Researcher: The target is the aggregation factor core from Sulfitobacter: MIRTATCLLLLWAGAAQADLSLRFVEGAPKDRFVLTNDGTCPLAEATLTLDIGAAPAGLLFDTTPGGAGVDVHQPFDVIEGRGALLGVPELADGDTVLTLNLAGLPPEGVVSFTVDVDDSGTGRPETITGSEIAGAVVTLVLGETTLEMAFSDQAVAVIPIAPCTS

The starting design is a 66-residue minibinder: QSYEYLKREDERLLEILRARAEERKRLGGYSKAAVERDYYLNETLFELRDRIAEYEREERARRAAQ

Predicted structure:
């Protein structure tokens, strides 16, 4: 009984860690990325880099205009959590890397943005599926720590963050 | 609204928007009104996806508590 309770406590300490997650949500004409602090600790000032060019599918960001006769590009657009950002991220058509400079992110805090992600293969600009983001690389620089994770075939990258002391 | 209903509507709307986006890229664009309508529908899809994600999060939390 005591040994079983001790094992459960150890599992909780190891498995219940607060995590930063970045989720890819397929859409059309634009896709969405959702960054969430799923933990109980505030994320301090950090730099997050999203490299979709690292995915085996050869992905890129497409910011070209969406319609003939309309001077409208497919803008990168922060739709939630702009207050957590240190400035507006810059993204040009055909870029494969996006950088978010985060002032911080409280527990349950969200930053989300929309952008079109396309397949760069053989001149065929097609919408991608959620599984094609697999292998895209997310890098988090937090103080002196650098963490790197890849998107899974479930369209999520989870970055484990050490728990804060209560 | 049941989880199965939400998943079906998600699949249906995404298929429509994919087909329209592919056609738009092939033809070199649509009118401004058509493009704006598709952006509105895409926002509707994202709202549906948020509801689905909330359901899935709650289910994960229930299983983890067991």
């Amino acid at each position: 009984m005591i040994r079983t309770a001790t094992c459960l406590l150890l599992l909780w300490a190891g498995a219940a860690q607060a995590d930063l997650s970045l989720r890819f949500v397929e859409g059309a004409p634009k896709d969405r990325f959702v960054l969430t602090n799923d933990g109980t600790c505030p994320l301090a000032e950090a730099t997050l880099t999203l490299d979709i060019g690292a995915a085996p599918a050869g992905l890129l960001f497409d910011t070209t205009p969406g319609g003939a006769g309309v001077d409208v590009h497919q803008p990168f657009d922060v739709i939630e959590g702009r207050g957590a950002l240190l400035g507006v991220p810059e993204l040009a058509d055909g870029d494969t890397v996006l950088t978010l400079n985060l002032a911080g992110l409280p527990p349950e805090g969200v930053v989300s943005f929309t952008v079109d992600v396309d397949d760069s293969g053989t001149g065929r600009p097609e919408t991608i599926t959620g599984s094609e983001i697999a292998g895209a690389v997310v890098t988090l620089v937090l103080g002196e720590t650098t963490l790197e994770m890849a998107f899974s075939d479930q369209a999520v990258a989870v970055i484990p963050i050490a728990p804060c002391t209560s | 609204q049941s989880y199965e209903y939400l998943k079906r509507e998600d699949e249906r709307l995404l298929e429509i928007l994919r087909a329209r986006a592919e056609e738009r890229k092939r033809l070199g664009g649509y009118s401004k009104a058509a493009v704006e309508r598709d952006y509105y529908l895409n926002e509707t899809l994202f709202e549906l996806r948020d509801r689905i994600a909330e359901y899935e999060r709650e289910e994960r939390a229930r299983r983890a508590a067991q």

Where does it sit?

Modeller: Its two helices meet the target's E26 to K30 loop. Binder helix 1 also reaches target D116, D118 and P125 to T127, while helix 2 lies against strand residues including target V25 and R32. All structures and binding changes here are computed, with none measured in a lab.

Researcher: Each trial mutates the best design so far, the template. What does L27K+N42Q+A53E do?

Modeller: Binder L27 has no lasting contact, N42 lies against target A28 and P29 and hydrogen-bonds to the A28 and K30 backbone, and binder A53 grazes target R23. The combination is predicted to improve binding and becomes the template. Q42 packs along target A28 to K30, keeping the K30 bond, E53 forms a salt bridge with target R23, and K27 stays free. The new charge pair may help, but no mutation is isolated.

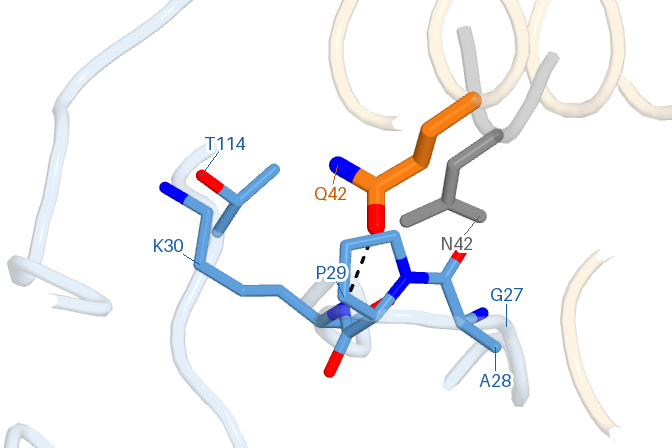
N42Q is shown near target A28, P29 and K30, with the old side chain gray, the new one orange and target residues blue. Each close-up shows one of several predicted models, with close polar atoms joined by dashes; a bond that most other predictions lack is treated as absent in the text.

Researcher: What about R26H+F46A+E53D?

Modeller: Binder R26 has no regular partner, F46 rests on target V25, G27, D31 and R32, and E53 pairs with target R23. The trial is predicted to be very damaging, and no reliable pose emerges. Losing the large ring is a plausible cause, though the shorter acid or the histidine could contribute.

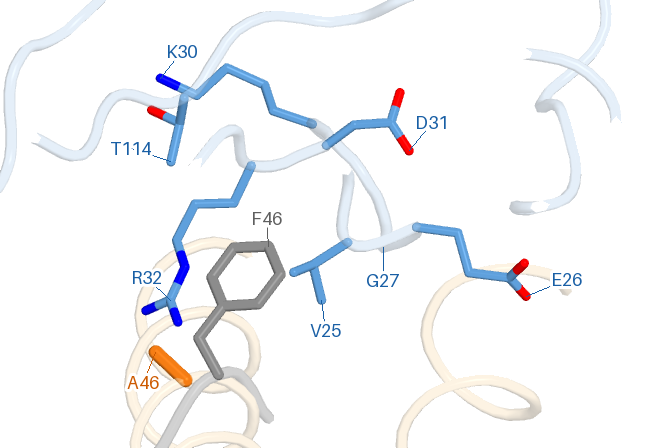
F46A is overlaid on the earlier pose beside target V25, G27, D31 and R32.

Researcher: And R49D, in helix 2?

Modeller: R49 lies against target V25 and E26 and hydrogen-bonds to the E26 backbone. The mutation is predicted to destabilize the complex severely. With no dependable pose, I can only suggest that this template relies on that hold on the target loop.

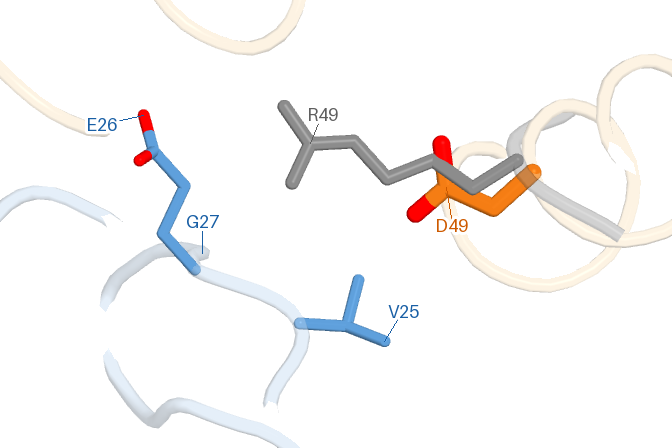
R49D is overlaid on the earlier pose near target V25, E26 and G27.

Researcher: What happens with G29R?

Modeller: G29, in the binder's connecting loop, only brushes target V70. The predicted effect is positive, so the template takes R29. The arginine finds no lasting partner, but binder Y30 now packs against target V70, and binder R49 gains a salt bridge with target E26. Replacing a flexible glycine may help indirectly by settling the loop.

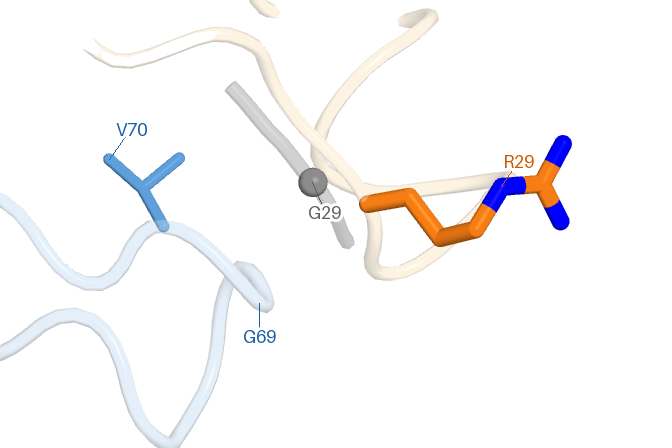
G29R is shown beside target G69 and V70.

Researcher: How does binder D38Y fare?

Modeller: This helix 2 aspartate sits against target P29. Tyrosine is predicted to impair binding greatly, leaving no trustworthy pose. Its ring may be too bulky so close to the proline.

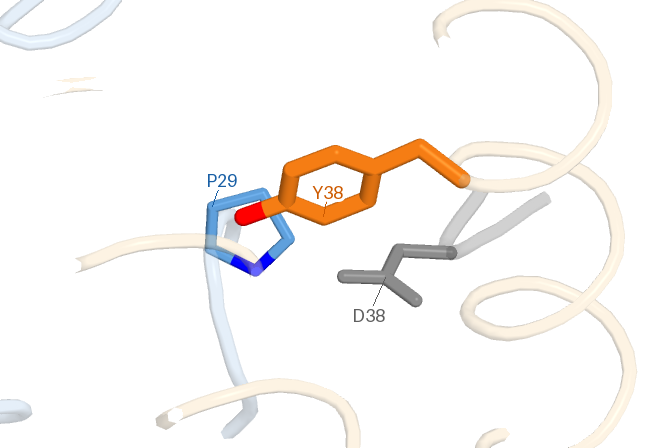
Binder D38Y is shown with target P29.

Researcher: And D10Y, in helix 1?

Modeller: D10 makes no consistent contact. The mutation is predicted to boost binding and joins the template. Y10 hydrogen-bonds to the target E26 backbone, and binder L45 meets target G27. Meanwhile binder R49 loses its salt bridge to target E26, and binder R18 its bond to the target I128 backbone. Tyrosine's reach probably gives helix 1 a new anchor on the loop.

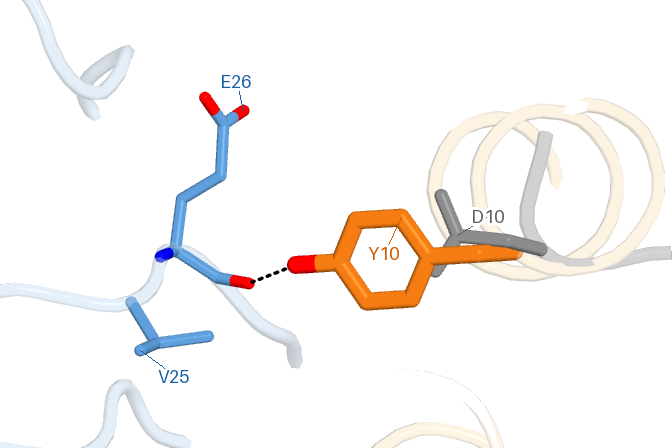
D10Y is shown near target V25 and E26.

Researcher: What does F46Y do?

Modeller: F46 covers target V25, G27, D31 and R32. Adding the hydroxyl is predicted to diminish binding. Y46 hydrogen-bonds to the backbone of target K30 and R32 but stops packing against G27 and D31. The new bonds apparently don't repay the poorer fit.

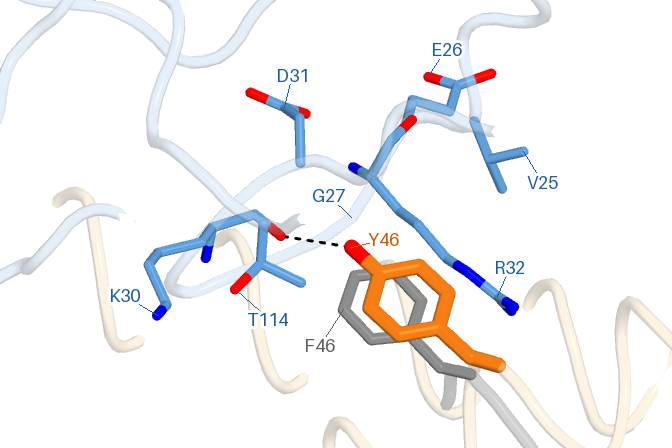
F46Y is shown among target V25, G27, K30, D31 and R32.

Researcher: What about R49D on the present template?

Modeller: R49 now just leans on target V25. Here the mutation is predicted to be advantageous, and it is carried forward. D49 keeps that contact and forms a salt bridge with target R23. Binder E53 and E22 gain packing against target R23 and P125 respectively, while binder K25 loses target D116 and binder L45 loosens from target G27.

The template has acquired G29R and D10Y since the earlier attempt. Y10 now holds the target E26 backbone, which may free position 49 to serve target R23. A mutation's value can depend on what the rest of the binder already supplies.

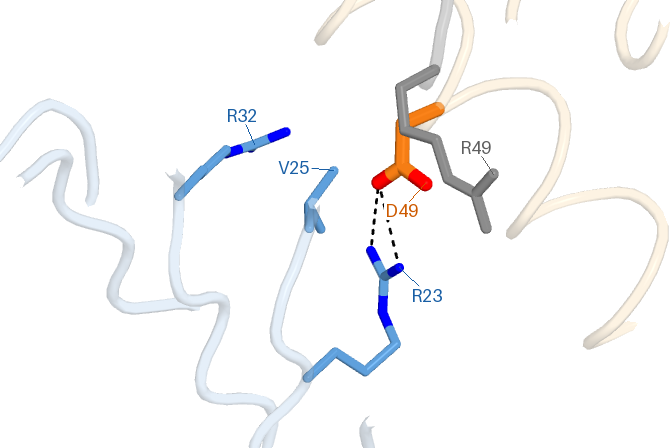
R49D is shown with target R23, V25 and R32.

Researcher: And D49I?

Modeller: D49 pairs with target R23 and touches V25. The predicted effect is strongly negative. I49 still meets target V25 but cannot form the salt bridge. Binder K25 regains target D116, and binder E22 slips off target P125. In this template, charge pairing seems to matter more here than hydrophobic contact.

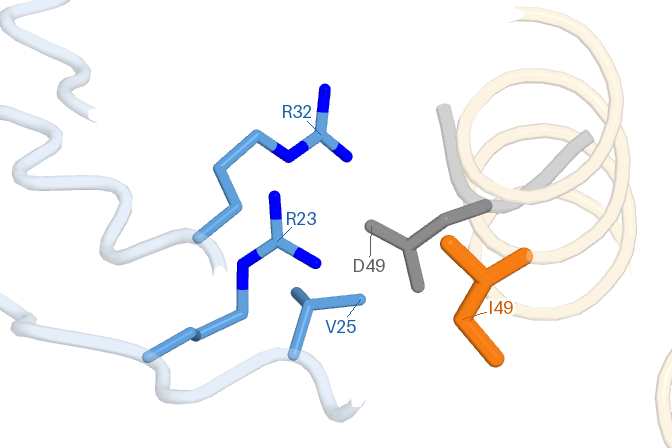
D49I is shown beside target R23, V25 and R32.

Researcher: What comes of R18K?

Modeller: R18, in helix 1, makes a salt bridge with target E26 and a hydrogen bond with T127. Lysine is predicted to be tolerated, with essentially no change, so the template keeps R18. K18 retains the salt bridge and bonds to the target I128 backbone, suggesting that either long, positive side chain serves.

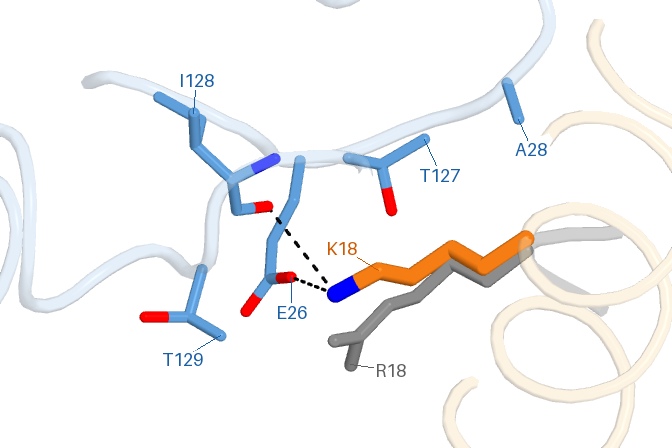
R18K is shown near target E26, T127 and I128.

Researcher: How about Y39R?

Modeller: Y39, in helix 2, lies over target P29 and K30. Arginine is predicted to impair binding. R39 keeps target P29 and bonds to the H73 backbone, but gives up K30. Binder K32 gains target V72, while binder Y30 and D38 lose their packing against target D71 and P29 respectively. A flat ring probably suits this proline-containing surface better.

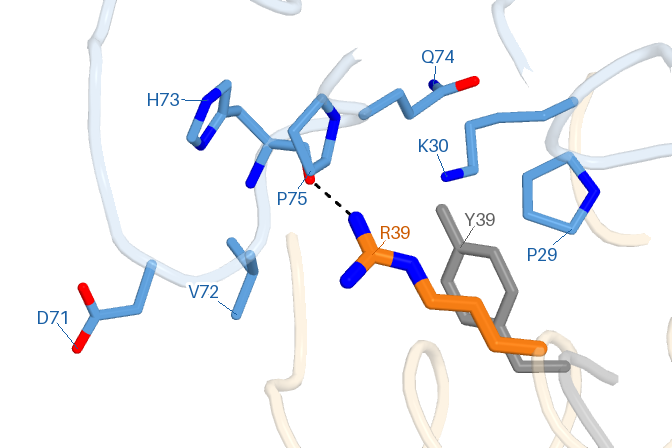
Y39R is shown with target P29, K30, V72 and H73.

Researcher: What does F46Y do with D49 in place?

Modeller: F46 contacts target V25, G27 and R32, and its backbone hydrogen-bonds to R32. The mutation is predicted to be highly damaging, with no credible pose. Both tyrosine trials suggest that this patch accommodates the extra hydroxyl poorly.

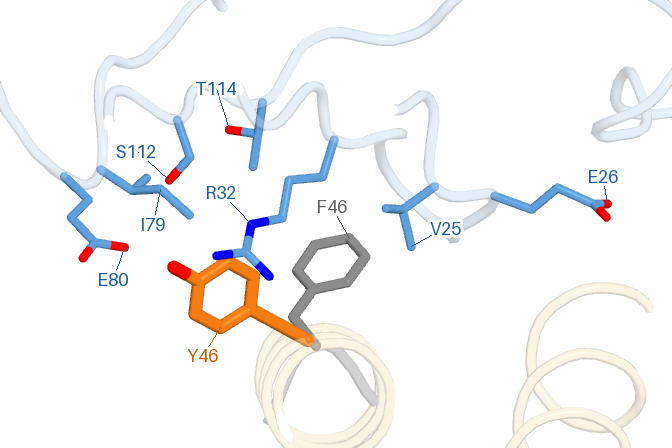
F46Y is overlaid on the earlier pose near target V25, R32, I79 and T114.

Researcher: And its neighbour, L45Q?

Modeller: L45 only skims target E26 and G27. Glutamine is predicted to destabilize the complex. Q45 grazes target G27 and A28, binder Q42 trades packing against target A28 for a backbone bond, and F46 reaches target I79. Binder E22 loses its packing against target E126 and its bond to the T127 backbone. The binder may shift, but the faint contacts at position 45 don't explain the result.

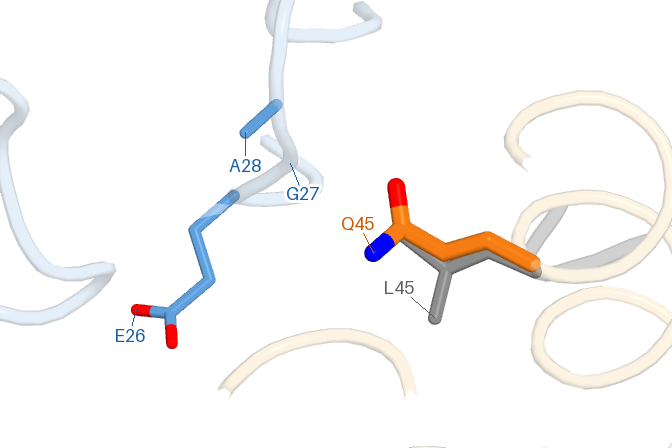
L45Q is shown beside target E26, G27 and A28.

Researcher: What about K32L+F46A+R57E?

Modeller: Binder K32 brushes target V70 and D71, F46 sits on target V25, G27 and R32, and R57 pairs with the target's D38. Together the mutations are predicted to diminish binding sharply, and the binder cannot be placed reliably. Losing the ring and setting an acid opposite an acid could both hurt, but their shares can't be separated.

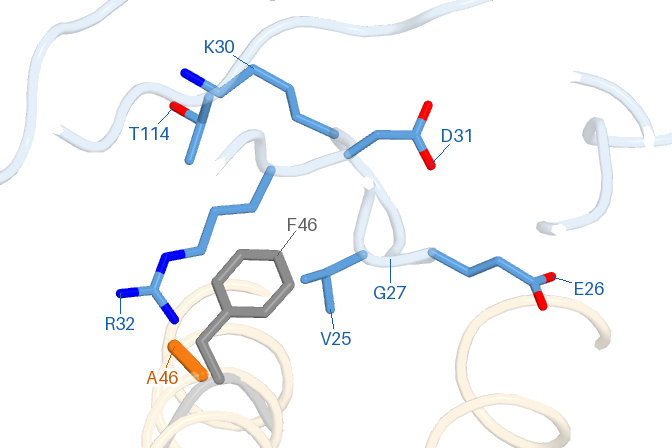
F46A is overlaid on the earlier pose among target V25, G27 and R32.

Researcher: What happens with binder D38G?

Modeller: The aspartate rests against target P29. The predicted effect is negative. G38 hardly reaches target A28 and P29. On helix 1, binder L14 loses target G27, and binder R18 and E22 each lose a hydrogen bond to target T127. Glycine may remove a support and loosen helix 2.

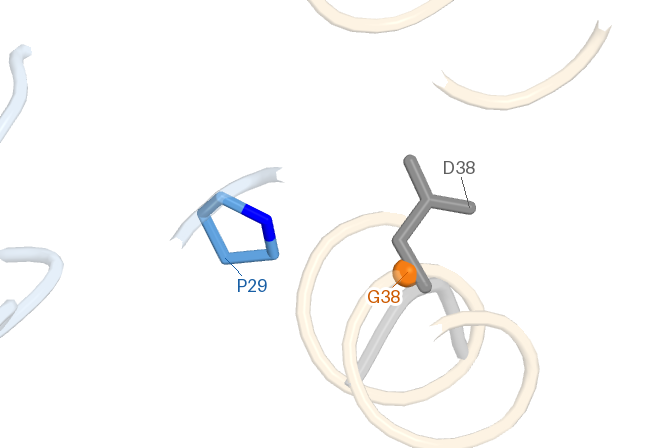
Binder D38G is shown next to target P29.

Researcher: And binder D38V?

Modeller: It replaces the same contact with target P29. Valine is predicted to destabilize the complex greatly, and no convincing pose appears. Its branched side chain may fit the helix poorly. Since tyrosine and glycine also lose, the position seems to prefer aspartate's compact, polar side chain, although no charge partner is evident.

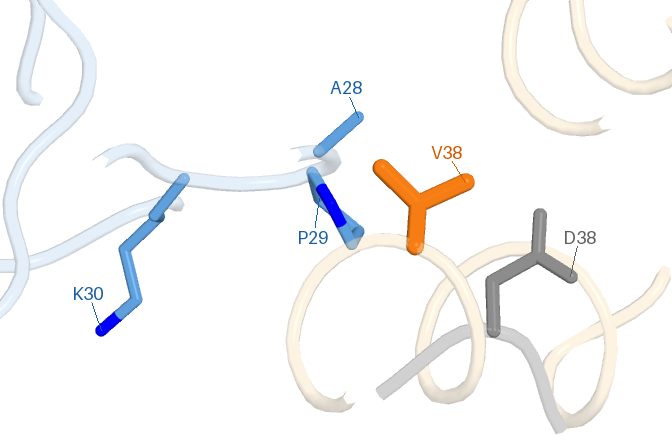
Binder D38V is overlaid on the earlier pose near target A28, P29 and K30.

Researcher: Which design comes out best overall?

Modeller: The one carrying D10Y+L27K+G29R+N42Q+R49D+A53E, a set predicted to improve binding greatly over the start, with a confidently modelled interface: QSYEYLKREYERLLEILRARAEERKRKGRYSKAAVERDYYLQETLFELDDRIEEYEREERARRAAQ

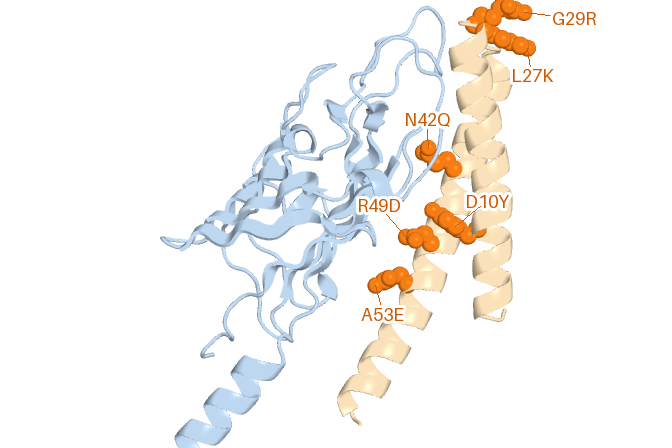
The final complex is shown with the target pale blue, the binder pale orange and side chains that differ from the start as orange spheres.

Researcher: What does this target want from a binder?

Modeller: The predictions favor gripping the target's E26 to K30 loop with both helices. On helix 1, that means Y10 bonding to the loop's backbone, hydrophobic L14 beside it, and a positive residue at 18 for target E26. Binder E22 and K25 extend the contact to target P125 to T127 and D118.

On helix 2, they favor aspartate at 38 and an aromatic ring at 39 against target P29, Q42 bonding to the target K30 backbone, leucine at 45, and phenylalanine at 46 over target V25, G27 and R32. Matched charges complete the interface: binder D49 and E53 for target R23, binder D50 for target R32, and binder R57 for target D38. The acid at 49 is favored only in the template that already has Y10 and R29.

They disfavor tyrosine at binder position 46, combinations that remove its ring, tyrosine, valine or glycine at 38, arginine at 39, glutamine at 45 and isoleucine at 49. At 39 and 46, they favor keeping close packing over trading it for new hydrogen bonds.